The target is molybdopterin synthase subunit MoaD.

Target sequence: MTKIHIPTPLRQYTGKQADVQVKGGTVGDALSDLTVKHPDLRRHLYTEEGKLRSFVNVYLNDDDVRYLQKEATAIKDGDSISIVPSIAGGGN

Starting antibody Fv, numbered sequentially along each chain: VH: QVQLQQSGPRLVRPSQTLSLTCAISGDSVSADYILWSWIRQSPSRGLEWLGRTVYGGSWRDDYAVSVKSRITVNPDTSRNQFTLQLNSVTPEDTALYYCARQGQIDVIPTGGFDYWGQGTLVTVSS VL: QSALTQPASVSGSPGQSITISCTGTSSDVGNLDEVSWYQQHPDKAPKVLLYEVSKRASGVSSRFSGSKSGNTASLTISGLQAEDQADYHCSSIDGRLRIVFGGGTKLTVL

Here is the predicted structure of the unmutated complex.
């Protein structure tokens, strides 16, 4: 099982849970499982085309997945995923 | 209803600092994850995004590469406003300047600007 | 050159439909999944019409619609009216979350 940390303002859509346990082999699978468990989150994370919104940033442990394999990044049991509304472009 | 009211001088001499203010009503400059931007418009460049400030646990900013060395966007929570400072201006900085708010889905910003200031034409000339 | 290319001008007659294109010219602009469109009348600030390609902003007529195919987004205005005469701008988000505008399109209603 992998946990996803939910940013405070979105916790109203996860029954006020700060962390949600999810399954999946990739970051994308984990986010999909999250939105199956909590359907009201989907429109906040994904566009209608099914793409992760540009201002939604995802970390696997302490690493920004944009610099890994993005949603295809592999995960394993005990990993921690963080959803962070992205505020500024990376790379200063 | 959100409204953005701009103020500042309309004439600036070359090499000086251009300073503009955007006062916000109907919203807070420190509202979580709302991006407050400056955009300018000129006949030669069209609309050009300059930069933004945002609060999300801390203040963050981001600037267009073309002006990054000269620009600062600062929030002022006590006056509920944000400012543009553009240093070392030249006549090429002559433009109509707008402040604008990016729209959101809850706390997730979108790429669209849903509220704009009235615009300030700034001329850089001797 | 903008990373988003628009035609400089388009024209149409009242009652017709017109389409304005916005084409990404750099991989940094992505797949145009988050294109916005703005209407700007003379001496006025831009007003958002659409965001996320096809979602209409509050109070925007259903005569305005948006779509995309590949690296080209399109704004379509149906039932053209005299007050639609304005400049139209597209924007997108680049790979560093910065905003890129197209060069703008002047629509003339004849």
């Amino acid at each position: 099982m992998t946990k996803i940390h939910i940013p405070t303002p979105l916790r109203q859509y996860t029954g006020k849970q700060a962390d949600v346990q999810v399954k999946g082999g990739t970051v994308g699978d984990a986010l999909s499982d999250l939105t199956v468990k909590h359907p009201d989150l989907r429109r906040h994370l994904y566009t209608e085309e099914g793409k992760l919104r540009s201002f939604v940033n995802v970390y696997l442990n302490d690493d920004d997945v944009r610099y890994l394999q993005k949603e295809a990044t592999a995960i394993k049991d005990g990993d921690s995923i963080s959803i962070v509304p992205s505020i500024a472009g990376g790379g200063n | 209803q959100v409204q953005l009211q701009q103020s500042g001088p309309r004439l600036v001499r070359p090499s000086q600092t251009l300073s503009l203010t955007c006062a916000i009503s109907g919203d807070s400059v420190s509202a979580d994850y709302i991006l407050w931007s400056w955009i300018r418009q000129s006949p030669s460049r069209g609309l050009e995004w300059l930069g933004r400030t945002v609060y999300g646990g801390s203040w963050r900013d981001d600037y267009a590469v073309s002006v990054k060395s000269r620009i600062t966007v600062n929030p002022d929570t006590s006056r509920n406003q944000f400012t543009l400072q553009l240093n070392s201006v030249t006549p090429e900085d002559t433009a109509l300047y707008y402040c604008a708010r990016q729209g959101q889905i809850d706390v997730i910003p979108t790429g669209g600007f849903d509220y704009w200031g009235q615009g300030t034409l700034v001329t850089v000339s001797s | 050159q903008s990373a988003l290319t628009q035609p400089a001008s388009v024209s149409g007659s009242p009652g017709q439909s017109i389409t304005i294109s916005c084409t990404g010219t750099s991989s940094d602009v992505g797949n145009l999944d988050e294109v916005s469109w703005y209407q700007q009348h003379p001496d006025k600030a831009p007003k958002v019409l659409l965001y996320e390609v096809s979602k209409r902003a509050s109070g925007v007529s259903s005569r305005f619609s948006g779509s995309k195919s590949g690296n080209t987004a399109s704004l379509t205005i149906s039932g053209l009216q005299a007050e639609d005469q304005a400049d139209y701008h597209c924007s997108s988000i680049d790979g560093r979350l910065r905003i890129v505008f197209g060069g703008g399109t002047k629509l003339t209603v004849l």

All structures and outcomes here are a structural model's predictions, plausible but not checked by experiment.

The first candidate changes heavy Tyr33 to Phe, light Glu34 to Asn and light Arg96 to Thr. In the starting design, our initial reference, the tyrosine rests on target Pro85 and Ile87, the glutamate hydrogen-bonds to target Ser54, and the arginine bonds to the backbone of target Gly90 and Gly91. According to the prediction, this candidate binds far worse than the reference. It has no reliable pose, so lost hydrogen bonds are only a possible cause.

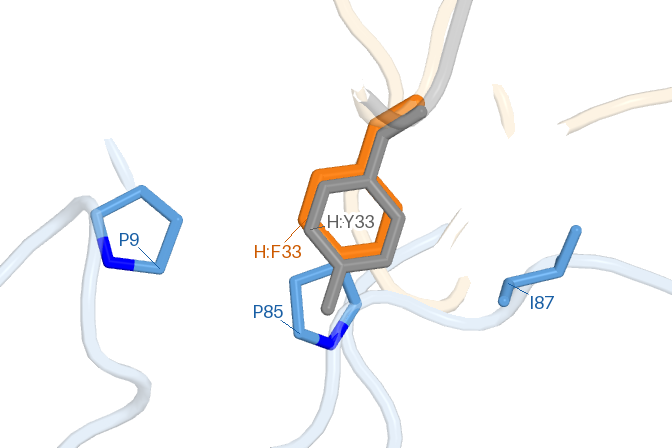
Heavy Tyr33 to Phe, overlaid on the reference pose, with the old side chain gray, the new one orange and target Pro9, Pro85 and Ile87 blue. Dashes in these pictures mark polar contacts in a single prediction; only those that persist from model to model count as bonds in the text.

The next candidate changes heavy Arg52 to Met and heavy Thr110 to Met. Both original residues graze target Phe55, and the arginine also brushes target Ile87. Once both methionines are in, affinity is expected to be much lower. Their placement is uncertain, but extra hydrophobic side chains near this patch do not seem to be enough.

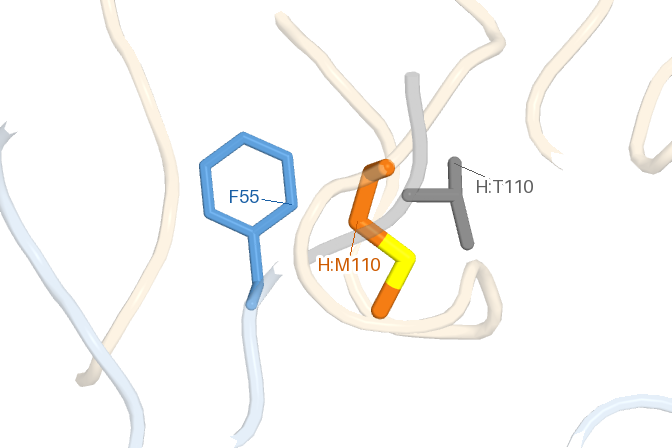
Heavy Thr110 to Met, overlaid on the reference pose beside target Phe55.

Heavy Gly56 to Ser is paired with light Arg96 to Lys. The glycine just reaches target Ile87, while the arginine holds the backbone of the target's glycine-rich tail. The predicted outcome is a loss of affinity. No dependable structure emerges, though lysine may fail to reproduce arginine's hydrogen bonds, or serine may restrict the loop.

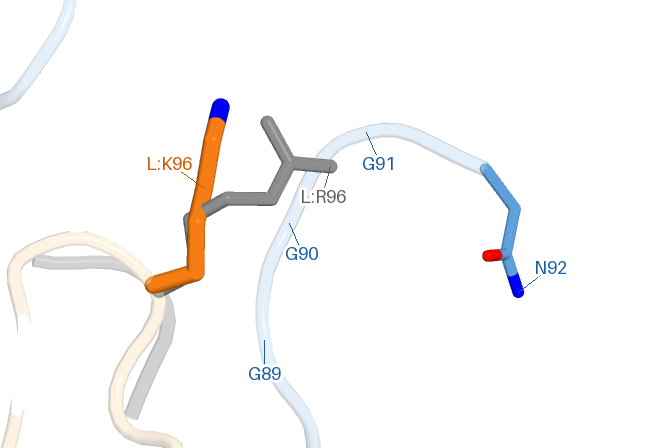
Light Arg96 to Lys, overlaid on the reference pose along target Gly89 through Asn92.

In CDR-H3, heavy Ile105 to Ser comes with heavy Pro109 to Ile. The original residues lie against target His44 and Phe55, respectively. Binding probably deteriorates sharply, going by the model. The new contacts are unresolved, but removing both a hydrophobic side chain and a loop-stiffening proline could disrupt the fit.

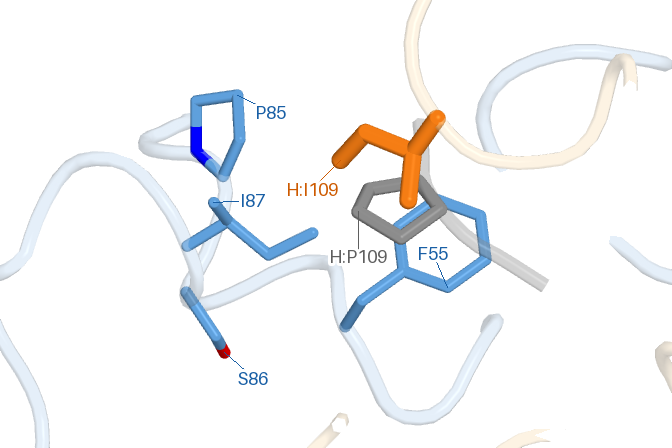
Heavy Pro109 to Ile, with target Phe55, Pro85, Ser86 and Ile87.

Another candidate combines heavy Asp106 to Gly with light Arg96 to Lys. The aspartate hydrogen-bonds to target Tyr13 and His44, both in helices, and the arginine bonds to the target's tail. Set against the reference, this is a much weaker predicted binder. The model cannot place it confidently, and the loss of aspartate's bonds without compensation is one plausible reason.

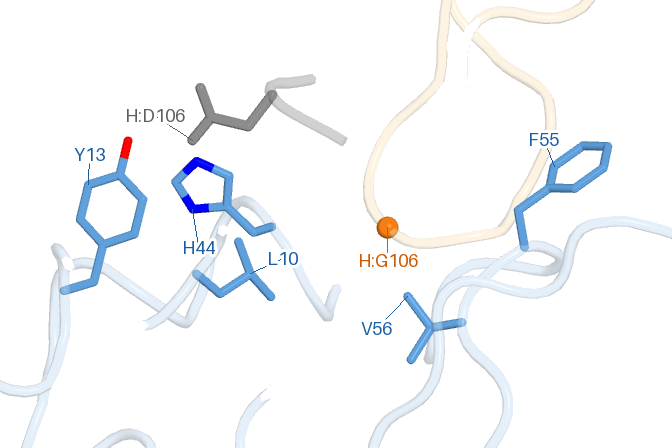
Heavy Asp106 to Gly, overlaid on the reference pose near target Tyr13 and His44.

Heavy Asp106 to Gly and light Arg96 to Lys now appear with heavy Arg60 to His, which replaces a CDR-H2 arginine lying against target Ile87. The prediction has this candidate binding far worse than the reference. Its pose is uncertain too, and the histidine apparently cannot make up for the other two changes.

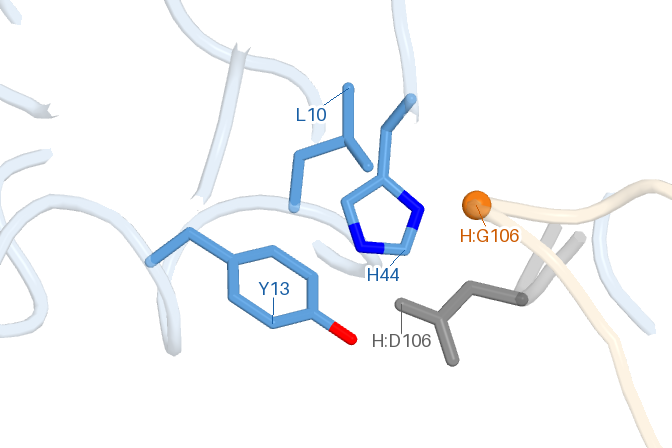
Heavy Asp106 to Gly, with target Leu10, Tyr13 and His44.

Heavy Asp106 to Ile and light Glu34 to His replace two acidic hydrogen-bond partners, the first serving target Tyr13 and His44 and the second target Ser54. With these in the sequence, computed affinity is much lower. There is no trustworthy pose to inspect, but isoleucine's side chain cannot hydrogen-bond, which may contribute.

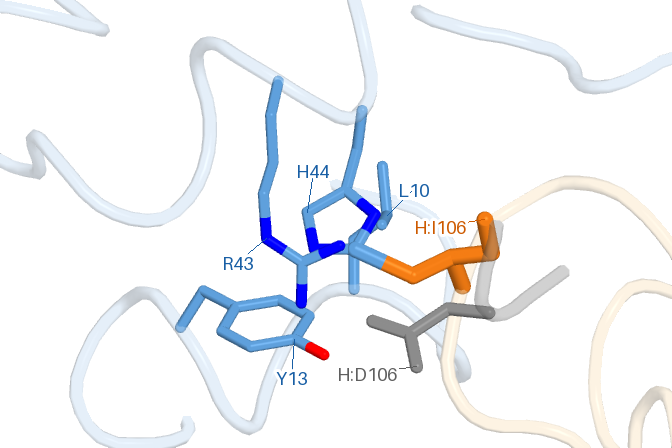
Heavy Asp106 to Ile, with target Leu10, Tyr13, Arg43 and His44.

The same two hydrogen-bonding residues are changed differently, heavy Asp106 to Tyr and light Glu34 to Gln. The predicted result is a large loss of affinity, with no settled pose. Both replacements can form hydrogen bonds, so size, charge or geometry may matter more than polarity alone.

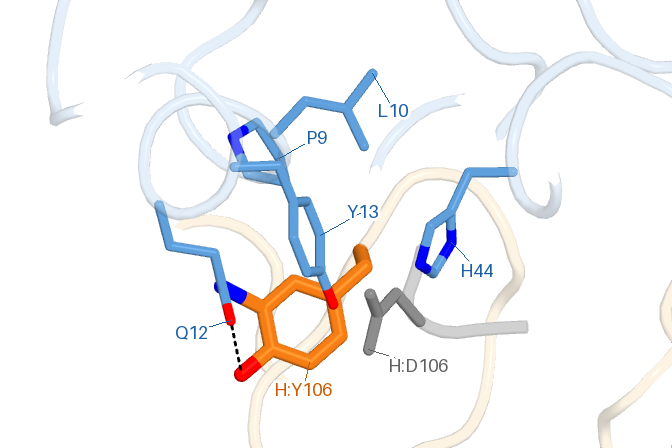
Heavy Asp106 to Tyr, with target Pro9, Gln12, Tyr13 and His44.

Next come heavy Asp106 to Gly, light Leu32 to His and light Arg96 to Lys. The aspartate bonds to target Tyr13 and His44 and the arginine to the target's tail, while the CDR-L1 leucine has no consistent contact. For this candidate, modelled binding improves, and all three changes carry into the new reference.

Light His32 hydrogen-bonds to target Ser54, light Lys96 forms a backbone-to-backbone bond with target Gly89, and heavy Gly106 only grazes target His44. Light Asp33 gains a hydrogen bond to target Thr47 and light Glu34 meets target Phe55, although heavy Leu35 and light Ile93 lose some packing. The other two changes fare badly without the histidine, so it makes the difference in this background. It probably turns an idle position into a polar anchor for CDR-L1.

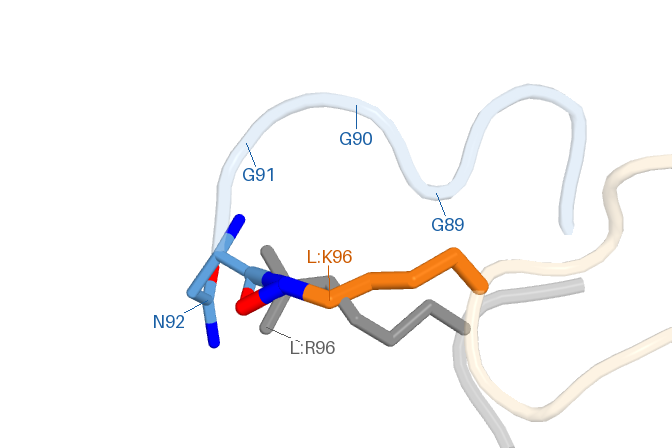
Light Arg96 to Lys, with target Gly89 through Asn92.

From this reference, a candidate changes heavy Ala31 to Ser, heavy Gly56 to Ser and light His32 to Leu. The alanine has no regular partner, the glycine skims target Ile87, and the histidine bonds to target Ser54. Compared with the reference, it is predicted to be a far weaker binder. Its pose is unresolved, but the result fits the loss of the histidine anchor.

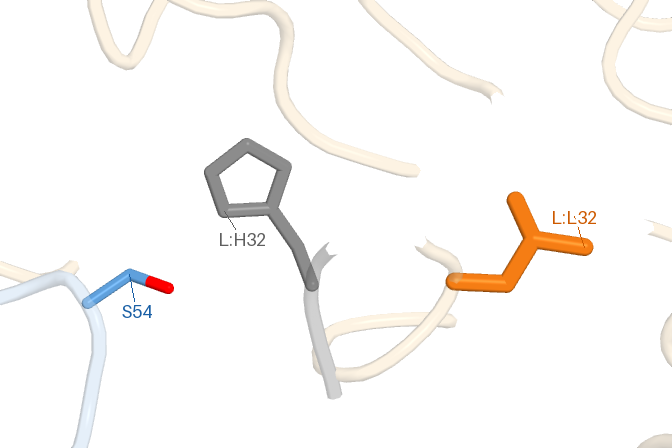
Light His32 to Leu, overlaid on the reference pose beside target Ser54.

Heavy Ile108 to Val and heavy Pro109 to Asp are combined with light Lys96 to His. The isoleucine nestles among target Arg53, Phe55, Val56 and Pro85, the proline leans on target Phe55, and the lysine's backbone bonds to target Gly89. According to the model, this candidate binds worse than the reference.

Heavy Val108 now sits against target Arg43, His44 and Arg53, with its backbone bonded to that histidine. Heavy Asp109 finds no steady partner, and light His96 touches target Asn92. Poorer coverage of the hydrophobic patch around target Phe55 may explain the loss, even though heavy Ile105 moves onto that ring.

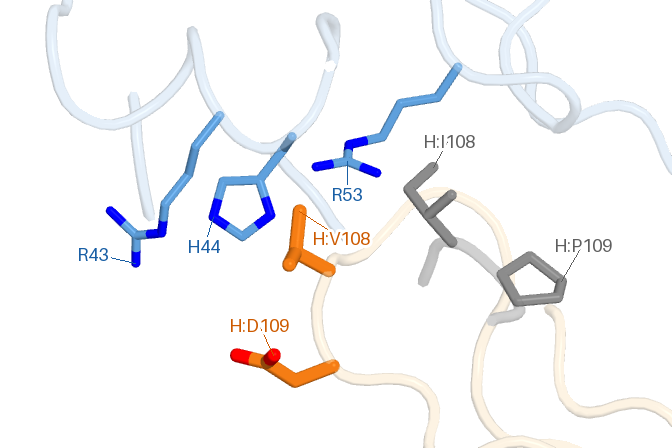
Heavy Ile108 to Val and heavy Pro109 to Asp, with the reference binder overlaid on the new pose near target Arg43, His44 and Arg53.

Light Gly30 to Ala accompanies light Glu52 to Ser. The glycine brushes target Lys51, while the CDR-L2 glutamate touches target Thr47 and forms a salt bridge with target Arg53. Once these changes are made, predicted affinity is much lower. No reliable pose is available, but serine cannot supply that salt bridge, making it a reasonable suspect.

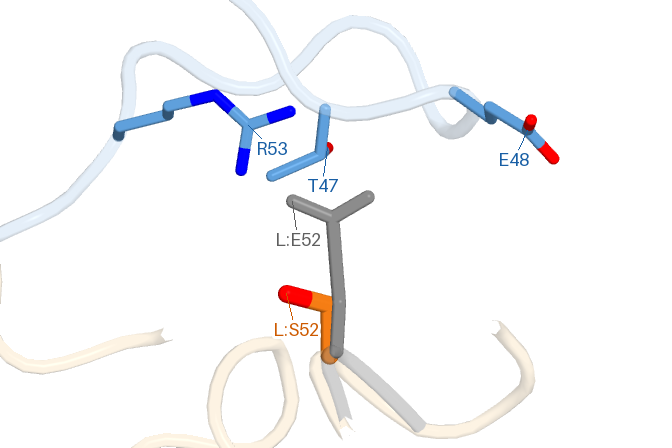
Light Glu52 to Ser, overlaid on the reference pose near target Thr47, Glu48 and Arg53.

Another candidate carries heavy Gln102 to Leu, heavy Thr110 to Ala and light His32 to Leu. In the reference, the glutamine just reaches target Phe55, the threonine has no stable contact, and the histidine bonds to target Ser54. The computed outcome is a large loss of affinity. The complex is poorly defined, and although losing the histidine again fits, the heavy changes could contribute too.

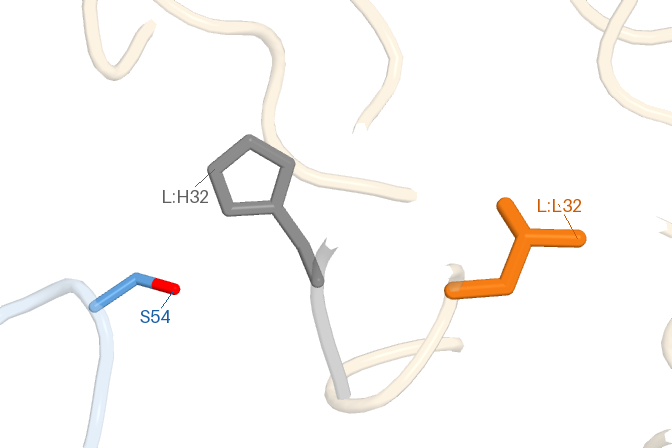
Light His32 to Leu and target Ser54, shown in the reference pose.

Heavy Arg52 to Pro is paired with light Lys55 to Arg. The original arginine lightly touches target Ile87 and Ala88, and the lysine sits near the like charge of target Arg53. Binding probably improves, by the model's estimate, and this candidate becomes the reference.

The pose shifts, with heavy Pro52 grazing target Ala88 and light Arg55 lying against target Arg43 despite their shared charge. Heavy Asp32 gains contact with target Thr8, heavy Gln104 meets target Phe55, and heavy Arg60 bonds to the backbone of target Asn92. Heavy Ile105, Val107 and Ile108 give up some packing. The benefit may come from this wider rearrangement, and neither change can be credited alone.

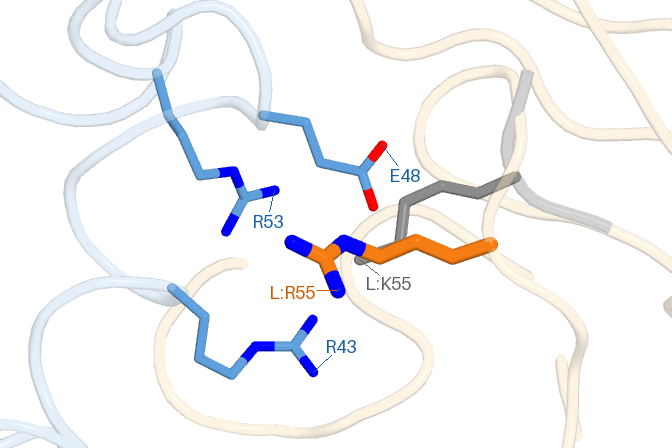
Light Lys55 to Arg, with target Arg43, Glu48 and Arg53.

The light chain then takes Asp33 to Asn, Tyr51 to Asp and Leu97 to Asp. The original aspartate touches target Thr47 near the like charge of target Glu49, the framework tyrosine skims target Arg43, and the leucine rests on target Phe55. Against the reference, this is a much weaker binder in the model. Its contacts cannot be assigned, but putting a charge where leucine meets an aromatic ring could be costly.

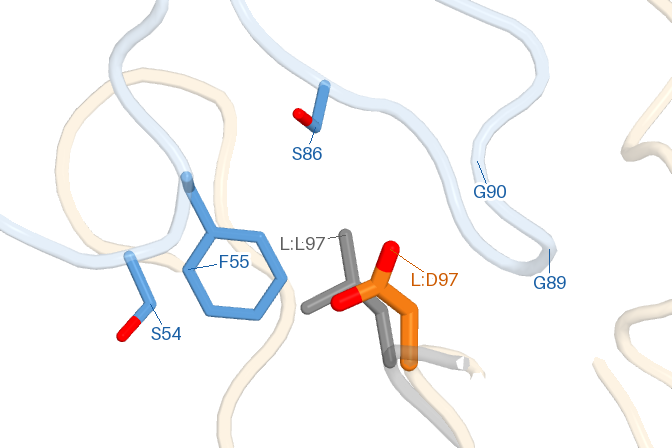
Light Leu97 to Asp, overlaid on the reference pose near target Ser54, Phe55 and Ser86.

Heavy Pro52 to Arg restores the starting residue, alongside light Gly95 to Lys. The proline makes only glancing contact with target Ala88, and the glycine has no steady partner. The prediction is that this candidate binds better than the reference, so it takes over with both changes.

Heavy Arg52 now lies against target Ile87, as does heavy Leu35, while heavy Tyr33 and Arg60 gain contact with target Ala88. In exchange, heavy Tyr33, Arg60 and Asp62 lose contacts with target Ile87, Asn92 and Gly89, respectively. Closer packing at the base of the target's tail may be the advantage. Light Lys95 has no consistent contact to explain any contribution of its own.

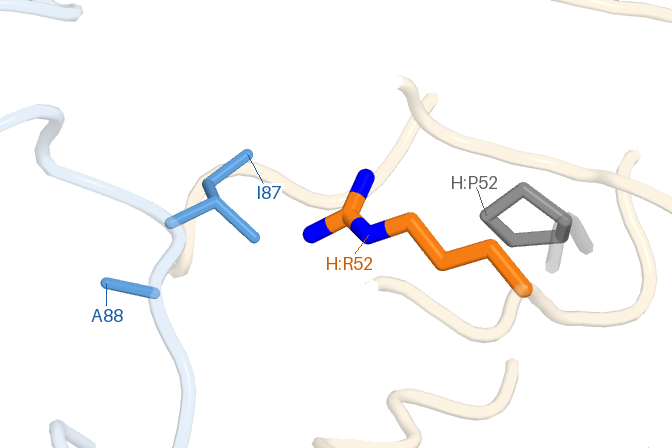
Heavy Pro52 to Arg, with target Ile87 and Ala88.

A further candidate changes heavy Gly56 to Ser, light Arg55 to Lys and light Leu97 to Gly. Here the original glycine shares a backbone hydrogen bond with target Gly89, the arginine touches target Arg43 and salt-bridges to target Glu48, and the leucine covers target Ser86 and Ile87. With all three changes in place, affinity is expected to be far lower. The pose is uncertain, though lost leucine packing and an altered CDR-H2 backbone are both plausible causes.

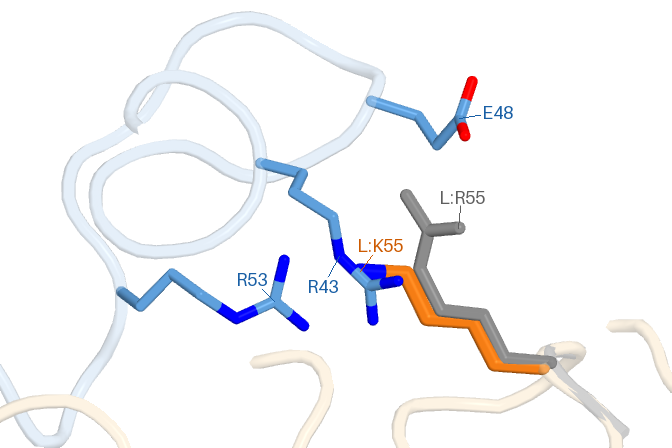
Light Arg55 to Lys, overlaid on the reference pose near target Arg43, Glu48 and Arg53.

Heavy Thr110 to Asn comes with heavy Gly111 to Phe. The threonine sits against target Phe55, which the glycine only brushes. The predicted outcome is a steep drop in affinity. No convincing pose is found, but a bulky ring in place of glycine could crowd or reshape CDR-H3.

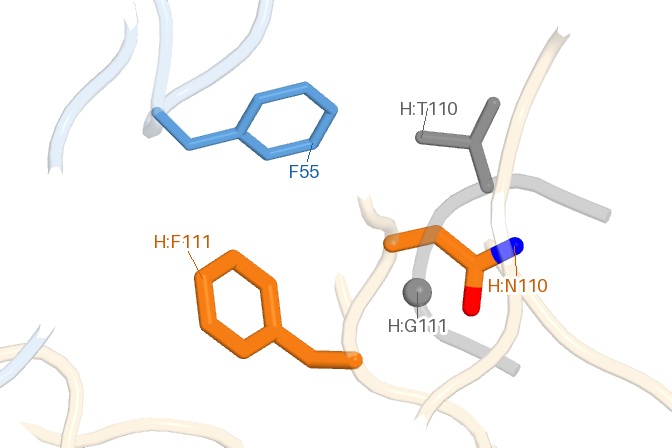
Heavy Thr110 to Asn and heavy Gly111 to Phe, with target Phe55.

The best design overall is the candidate that restores heavy Arg52 and adds light Lys95. It differs from the start by heavy Asp106 to Gly and, in the light chain, Leu32 to His, Lys55 to Arg, Gly95 to Lys and Arg96 to Lys. It is predicted to bind far better than the start, with moderate confidence in the modelled interface.

Its sequence: VH: QVQLQQSGPRLVRPSQTLSLTCAISGDSVSADYILWSWIRQSPSRGLEWLGRTVYGGSWRDDYAVSVKSRITVNPDTSRNQFTLQLNSVTPEDTALYYCARQGQIGVIPTGGFDYWGQGTLVTVSS VL: QSALTQPASVSGSPGQSITISCTGTSSDVGNHDEVSWYQQHPDKAPKVLLYEVSRRASGVSSRFSGSKSGNTASLTISGLQAEDQADYHCSSIDKKLRIVFGGGTKLTVL

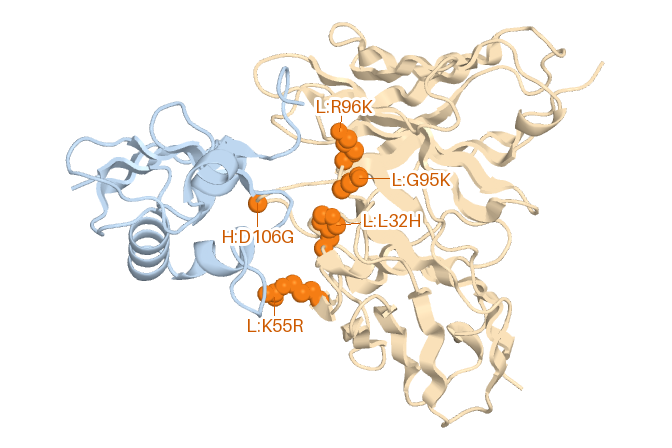
The whole final complex, with the target pale blue, the binder pale orange and side chains that differ from the start as orange spheres.

For MoaD, the predictions favor a polar light-chain surface facing the target's Arg43 to Ser54 stretch. The best-supported choice is light His32, which hydrogen-bonds to target Ser54. Acidic side chains suit the nearby arginines: light Glu34 and Glu52 pair with target Arg53, and light Glu52 also reaches target Arg43. Light Arg55 supplies the opposite charge for target Glu48.

They also favor close packing around target Phe55, Pro85 and Ile87, using aromatic or aliphatic side chains at heavy Tyr33, Leu35 and Ile105 and light Leu97, supported by heavy Arg52, Arg60, Gln104 and Thr110. Heavy Gly56 and Gly106 bond through their backbones to target Gly89 and Tyr13, respectively, though heavy Gly106 appears in improved candidates only alongside light His32.

The predictions disfavor candidates that remove that histidine or the light-chain glutamates, swap light Leu97 for a charged or tiny residue, enlarge heavy Gly56 or Gly111, or replace heavy Pro109. Those changes all come bundled with others, so treat them as cautions about each position.